Editing an antibody Fv against ribosomal protein uS15

Our target is bacterial small ribosomal subunit protein uS15: MALTTEEKKQVLSEYGLHETDTGSPEAQVAMLTKRIVDLTEHLKMHKHDHHSRRGLLLLVGRRRRLLKYVQKVDIERYRSLIERLGLRR

Our starting Fv has a heavy chain (HC) and a light chain (LC), each numbered sequentially: VH: EVQLVESGGGLVQPGGSLRLSCAASGFTFSSYAMNWVRQAPGKGLEWVSYINSNGGSIYYADSVKGRFTISRDNAKNSLYLQMNSLRAEDTAVYYCARGKGPGFNVLKFDSFEYWGQGTLVTVSS VL: DIVMTQSPLSLPVTPGEPASISCRSSQSLSYPDVNAQLDWYLQKPGQSPQLLIYLASRRASGVPDRFSGSGSGTDFTLKISRVEAEDVGVYYCMQRYNGYTFGQGTRLEIK

Co-folded model of the target and the binder:
Amino acid sequence: MALTTEEKKQVLSEYGLHETDTGSPEAQVAMLTKRIVDLTEHLKMHKHDHHSRRGLLLLVGRRRRLLKYVQKVDIERYRSLIERLGLRR
Amino acid sequence: EVQLVESGGGLVQPGGSLRLSCAASGFTFSSYAMNWVRQAPGKGLEWVSYINSNGGSIYYADSVKGRFTISRDNAKNSLYLQMNSLRAEDTAVYYCARGKGPGFNVLKFDSFEYWGQGTLVTVSS
Amino acid sequence: DIVMTQSPLSLPVTPGEPASISCRSSQSLSYPDVNAQLDWYLQKPGQSPQLLIYLASRRASGVPDRFSGSGSGTDFTLKISRVEAEDVGVYYCMQRYNGYTFGQGTRLEIK
């Protein structure tokens, strides 16, 4: 499920390193988390949408890999990001 | 120091109207979603309404939909609740509440980390 | 609609003893890899509610470490390792997975 332009702006303004940040790990993890939440809500109402369920699994995997990368390169940024987004370790 | 101060409560007859205000200070008001939560005398807590930081998303409890209108004025650091067609069951202390804020926007709903002292609304014949 | 059910509704406790409050939801409160959207609040007599625990197990700022939260899925527990006189009040769980719903409250009293 793709984010709207307004949703992207809001996520980037809160989690980016600067106003136009679209590439930082923080921005990417936040955008993935928003997409995962939206897709989870969609699947509650559309239980037989197997295409979207596959998409959800791919997004979760991508977020896990990006979080591993952040954890490896900067444990303090990783901990802050986990806290800010309410994610499990 | 974060402060939330509710005002505008009082006695009103059924079918009447009342406007509650919540004055915010000690934080960047425009960065936070805000909520109204109420508590009938001797009863539990009931969420009433939500408004996001810029007013673009608004939600109501079913019990108040169509009768209550939440709004905010970020230039005045103020949150409002317009209550119309009041009923006896609307009698309660009304709290404004602020979430934990930035960093939780991707989750649909936030905790209530700060609460005002509340303002009493009594709806009685 | 998500129904939140607390037990017990009244909890008399001897000072210094542990206390445990249960909260059950009618459906799961978790997104993938996100902590359960479940908070605990305490309302002391004559006061506004205060946040104790958020995301099922995270202690809010200023909350003593004798308070702990646990649980996942639909079953959640708040524990107080040693109850003190200042812990008297009504404890509410609240789900924030789909809208906001409070449990009925648990009144903790000193015997």

Every structure and every change in binding here is a computational prediction, unconfirmed by measurement.

We begin with LC N35Y in CDR-L1, where the asparagine makes a backbone hydrogen bond to target G86. The edit is expected to weaken the complex, so the starting design remains the parent, our best design so far. The tyrosine keeps that bond and rests against target L87 and R88, while HC V106 gains a backbone bond to target Y15. But LC R58 loses its bond to the target L87 backbone, which may offset those gains.

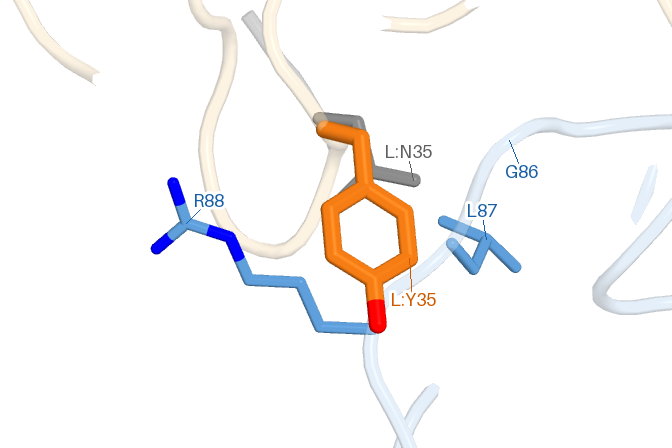
LC N35Y, with the old side chain gray, the new one orange, and target G86, L87 and R88 blue. The close-ups each come from a single predicted structure, whose polar contacts are dashed; only those that persist from model to model count as bonds in the text.

Next comes LC S30P, at a CDR-L1 serine that only grazes target R88. Predicted affinity drops, and we keep the parent. The variant cannot be placed reliably, so contacts offer no explanation, though proline may restrict the loop's shape.

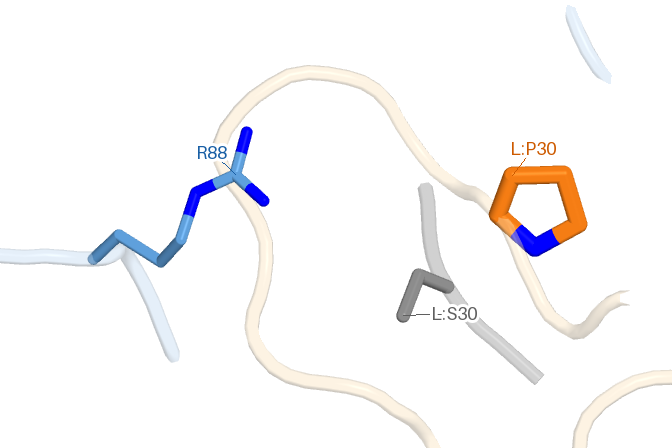
LC S30P beside target R88.

Now take HC V106M/LC N35V. The valine, in CDR-H3, sits against target Y15, T33, K34 and L85, and the asparagine bonds to target G86. This variant is predicted to gain affinity and becomes the parent. The methionine contacts target Y15, A30, L81, R84 and L85, with a backbone bond to R84. LC V35 keeps the backbone bond and leans on target G86 and R88. A longer, flexible side chain plausibly fills the largely nonpolar patch around target Y15 better, but we cannot credit either edit alone.

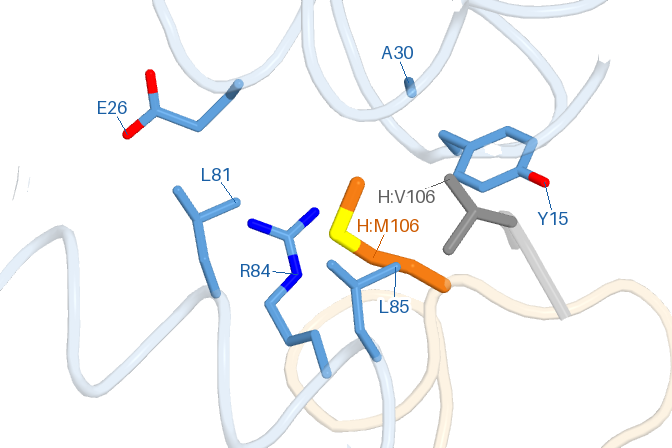
HC V106M near target Y15, A30, L81, R84 and L85, with the old binder laid onto the new pose.

The next step is HC G103L/LC D33S. The CDR-H3 glycine brushes target R84. The CDR-L1 aspartate lies against target R64, forms a salt bridge with it, and shares a backbone bond with target R88. We expect a much weaker complex and drop both edits. No dependable pose emerges. Losing the charge pair is a plausible cause, although leucine in place of a flexible glycine could also hurt.

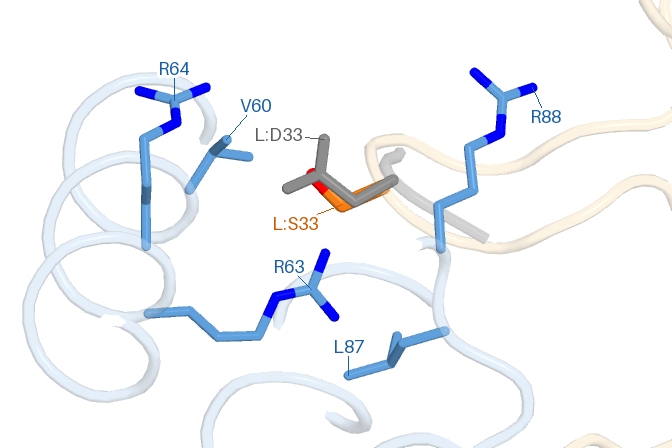
LC D33S with target R63, R64 and R88.

In CDR-L2, LC R58Y replaces an arginine that forms a salt bridge with target E83. As a result, computed affinity is lost, and the arginine stays. The tyrosine still touches target E83, but a neutral ring probably cannot replace the attraction between opposite charges.

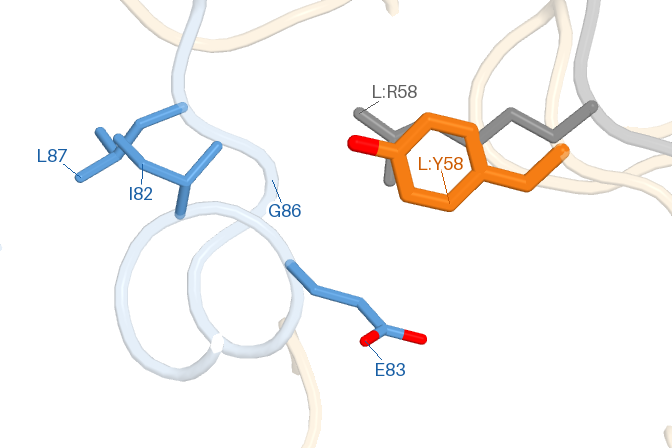
LC R58Y with target I82, E83 and L87.

LC Y31I changes a CDR-L1 tyrosine that lies on target V37 and T40 and hydrogen-bonds to target E41. The variant is predicted to lose a great deal of affinity, so we set it aside. Its pose is uncertain, but isoleucine has neither the broad ring nor the hydroxyl that seem to suit this helix face.

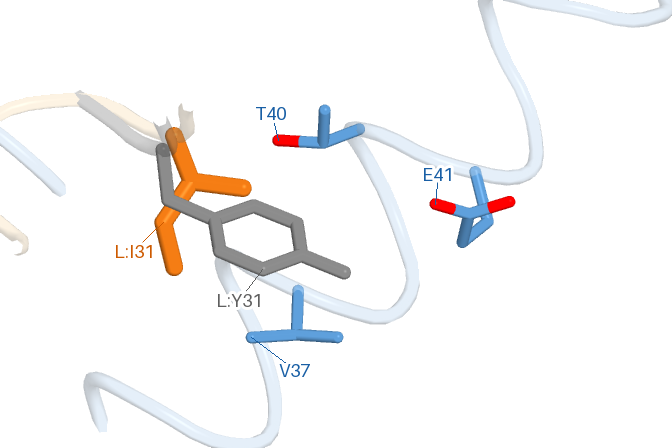
LC Y31I with target V37, T40 and E41.

Consider HC L107Q/LC D33T. The CDR-H3 leucine has only glancing contact with target Y15, T33, R84 and L85, while the aspartate holds target R64 and R88. The pair is expected to weaken the complex greatly, and the parent stands. We have no trustworthy pose. Threonine's lack of charge may be responsible, but we cannot separate the two edits.

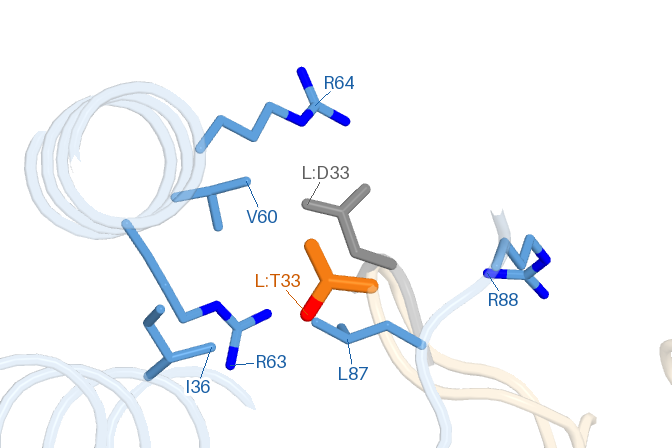
LC D33T laid onto the parent's pose, near target R63, R64 and R88.

LC D33F changes only that aspartate, the partner of target R64 and R88. Modelled affinity falls sharply, and the edit is discarded. Although the new contacts are unresolved, we learn that this position matters by itself. Phenylalanine removes the charge and adds bulk, and either could be costly.

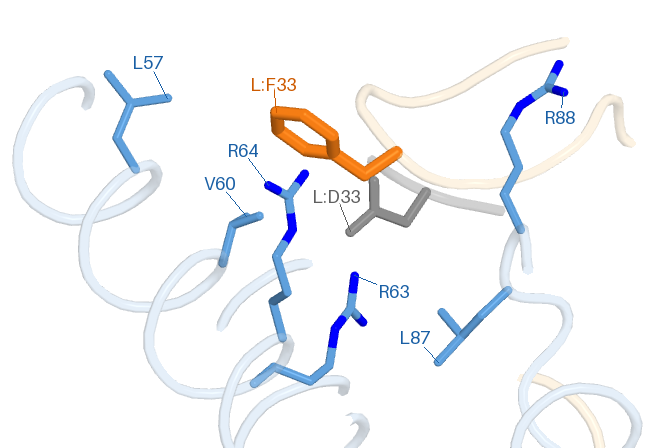
LC D33F with target V60, R63, R64 and R88.

One position along, LC V34Q replaces a valine whose only contact is a backbone hydrogen bond to target R88. This variant is predicted to bind more tightly, and we carry it forward. The glutamine keeps that bond, adds a hydrogen bond to target R63 and nestles against target L87. Elsewhere, HC M106 picks up target T33 and K34, and HC L107 meets target V37. The likely advantage is a side chain long enough to reach the arginine, with an amide to accept its hydrogen bond.

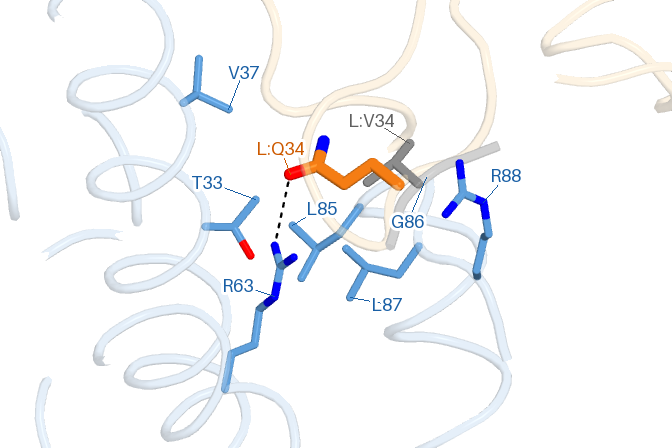
LC V34Q with target R63, L87 and R88.

From there we try HC N105Q/LC Q34D. The CDR-H3 asparagine skims target Y15 and R84, and LC Q34 engages target R63, L87 and R88. The complex is expected to be far weaker, so neither edit survives. HC Q105 only grazes target R84. LC D34 forms a salt bridge with target R63 and keeps its backbone bond, but no longer rests on target L87. LC Y54 and LC R58 even gain hydrogen bonds to target E83 and the L87 backbone, respectively. These contacts do not readily explain so large a loss. Lost packing or a partly buried charge might contribute, as might the HC edit.

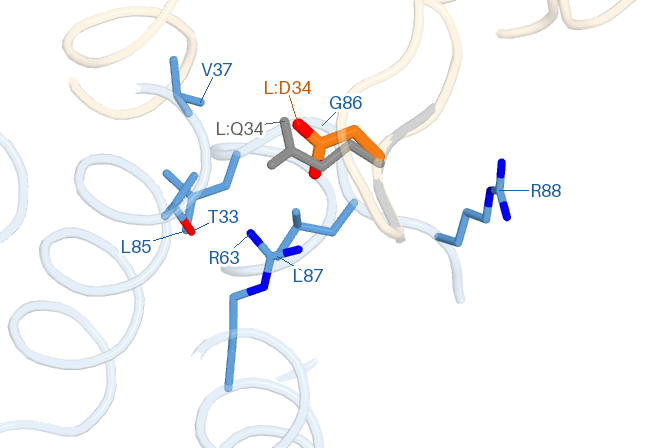
LC Q34D with target R63, L87 and R88.

LC Q34G edits the same glutamine alone, with its links to target R63, L87 and R88. Much of the predicted affinity is lost, and we retain glutamine. The pose is unsettled, but glycine has no side chain to reach those neighbors and may also loosen the loop.

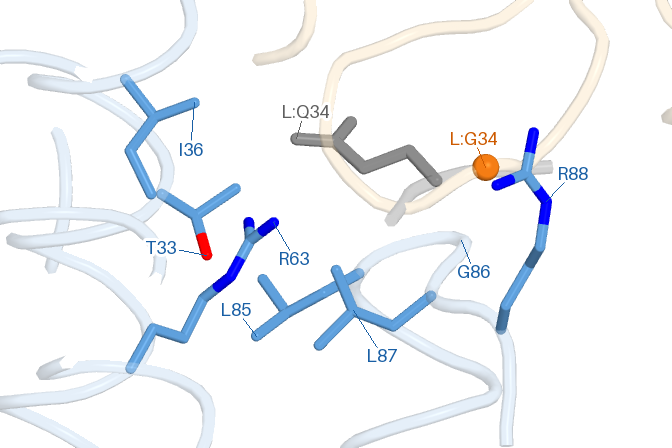
LC Q34G laid onto the parent's pose, near target R63, L87 and R88.

With LC D33K we return to the aspartate that pairs with target R64 and bonds to the target R88 backbone. The variant is predicted to bind far less tightly, leaving the parent in place. No convincing pose appears. A positive lysine would probably be repelled by the target's arginines here.

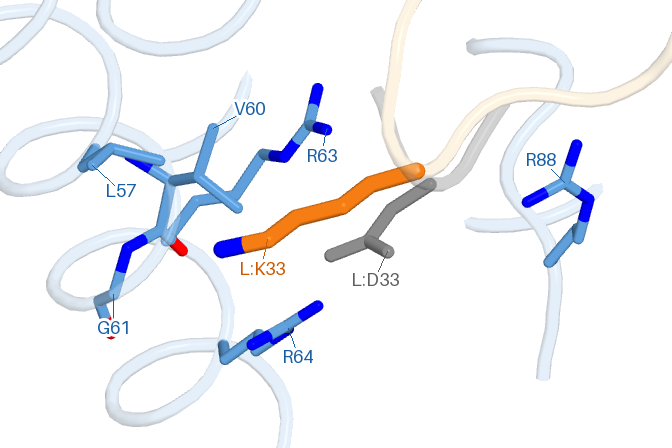
LC D33K laid onto the parent's pose, near target R63, R64 and R88.

LC D33Y puts tyrosine at that same contact with target R64 and R88. It is expected to weaken the complex severely and is not kept. We again lack a reliable pose, but adding a hydroxyl to the ring apparently does not make up for the missing carboxylate.

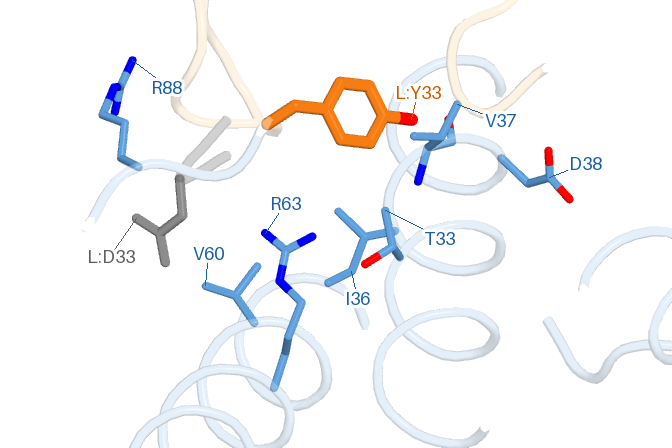
LC D33Y laid onto the parent's pose, near target I36, V60, R63 and R88.

Over in CDR-L3, LC Y97V replaces a tyrosine lying against target K44. Computed affinity drops steeply, so the tyrosine stays. The valine hardly reaches target E41 and K44, and LC R58 loses its salt bridge to target E83. Valine is probably too short to cover the lysine's hydrocarbon stem as the ring does.

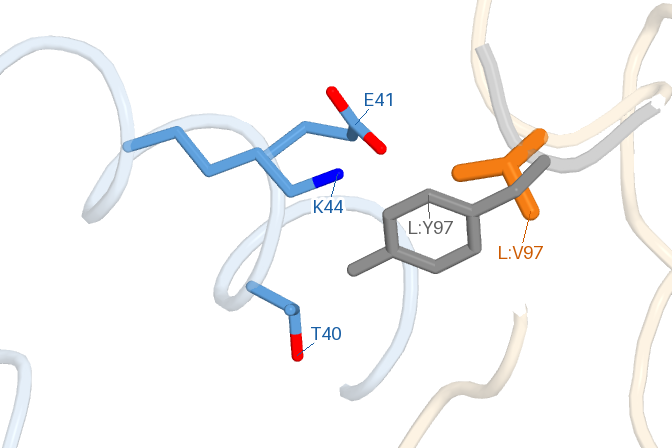
LC Y97V with target T40, E41 and K44.

LC Y31N revisits the tyrosine that now covers target V37, T40 and E41 and hydrogen-bonds to E41. The variant is predicted to lose affinity heavily, and we keep the parent. Its placement is uncertain. Since both a nonpolar and a small polar replacement fare badly, the site seems to favor the ring, perhaps together with its hydroxyl.

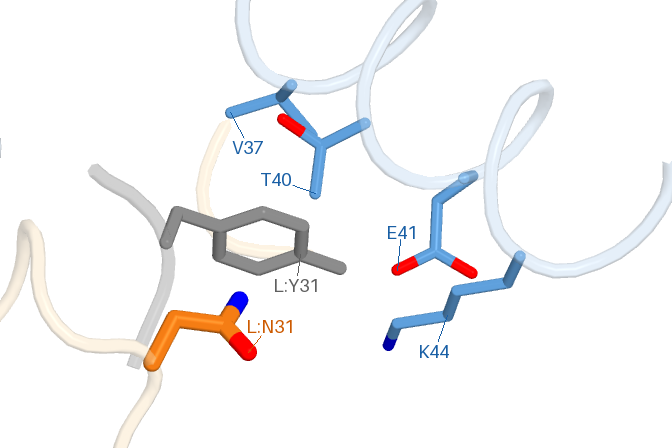
LC Y31N with target V37, T40, E41 and K44.

Back in CDR-H3, HC L107S changes the leucine that now rests on target V37. This edit is expected to strengthen the complex, and it joins the parent. The serine makes no lasting target contact, but its neighbor HC K108 settles against target E41. The benefit may be indirect, with a small polar residue letting the loop sit more comfortably.

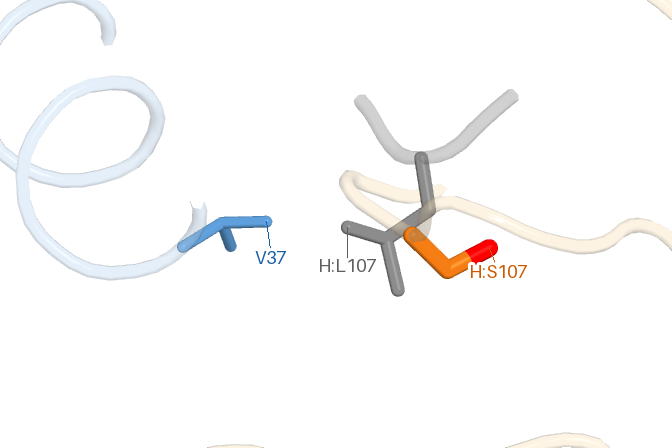
HC L107S beside target V37.

Now consider HC G103D/LC D33V. The glycine here shares a backbone bond with target E14, and the aspartate still holds target R64 and R88. Predicted affinity falls by a wide margin, and both edits are dropped. There is no firm pose to inspect. The result fits the other replacements of LC D33, though the glycine edit may contribute.

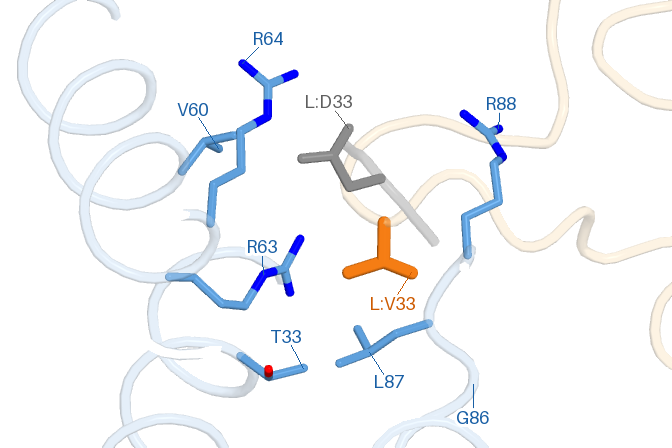
LC D33V laid onto the parent's pose, near target R63, R64 and R88.

Our best design therefore carries HC V106M/L107S and LC V34Q/N35V, and it is predicted to bind far better than the start, with a confidently modelled interface: VH: EVQLVESGGGLVQPGGSLRLSCAASGFTFSSYAMNWVRQAPGKGLEWVSYINSNGGSIYYADSVKGRFTISRDNAKNSLYLQMNSLRAEDTAVYYCARGKGPGFNMSKFDSFEYWGQGTLVTVSS VL: DIVMTQSPLSLPVTPGEPASISCRSSQSLSYPDQVAQLDWYLQKPGQSPQLLIYLASRRASGVPDRFSGSGSGTDFTLKISRVEAEDVGVYYCMQRYNGYTFGQGTRLEIK

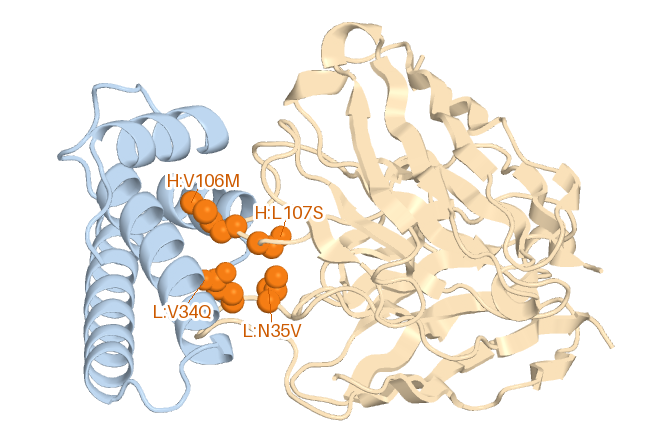
The whole final complex, with the target pale blue, the binder pale orange, and side chains that differ from the start as orange spheres.

So what does uS15 want from a binder? The predictions put much of the weight on CDR-L1. They favor tyrosine at LC 31 across target V37, T40 and E41, aspartate at LC 33 against target R64, and a long neutral amide at LC 34 reaching target R63 and L87. LC P32, never edited, sits on target I36, L56 and V60. Around that loop, they favor a positive arginine at LC 58 for target E83 and an aromatic ring at LC 97 over target K44.

In CDR-H3, they favor a small polar residue at HC 107 and a flexible nonpolar methionine at HC 106 among target Y15, A30, T33, K34 and L85, though the methionine shares its credit with valine at LC 35. They argue against removing or reversing the charge at LC 33, shrinking LC Y31, LC Q34 or LC Y97, and placing proline at LC 30 or tyrosine at LC 35 or LC 58.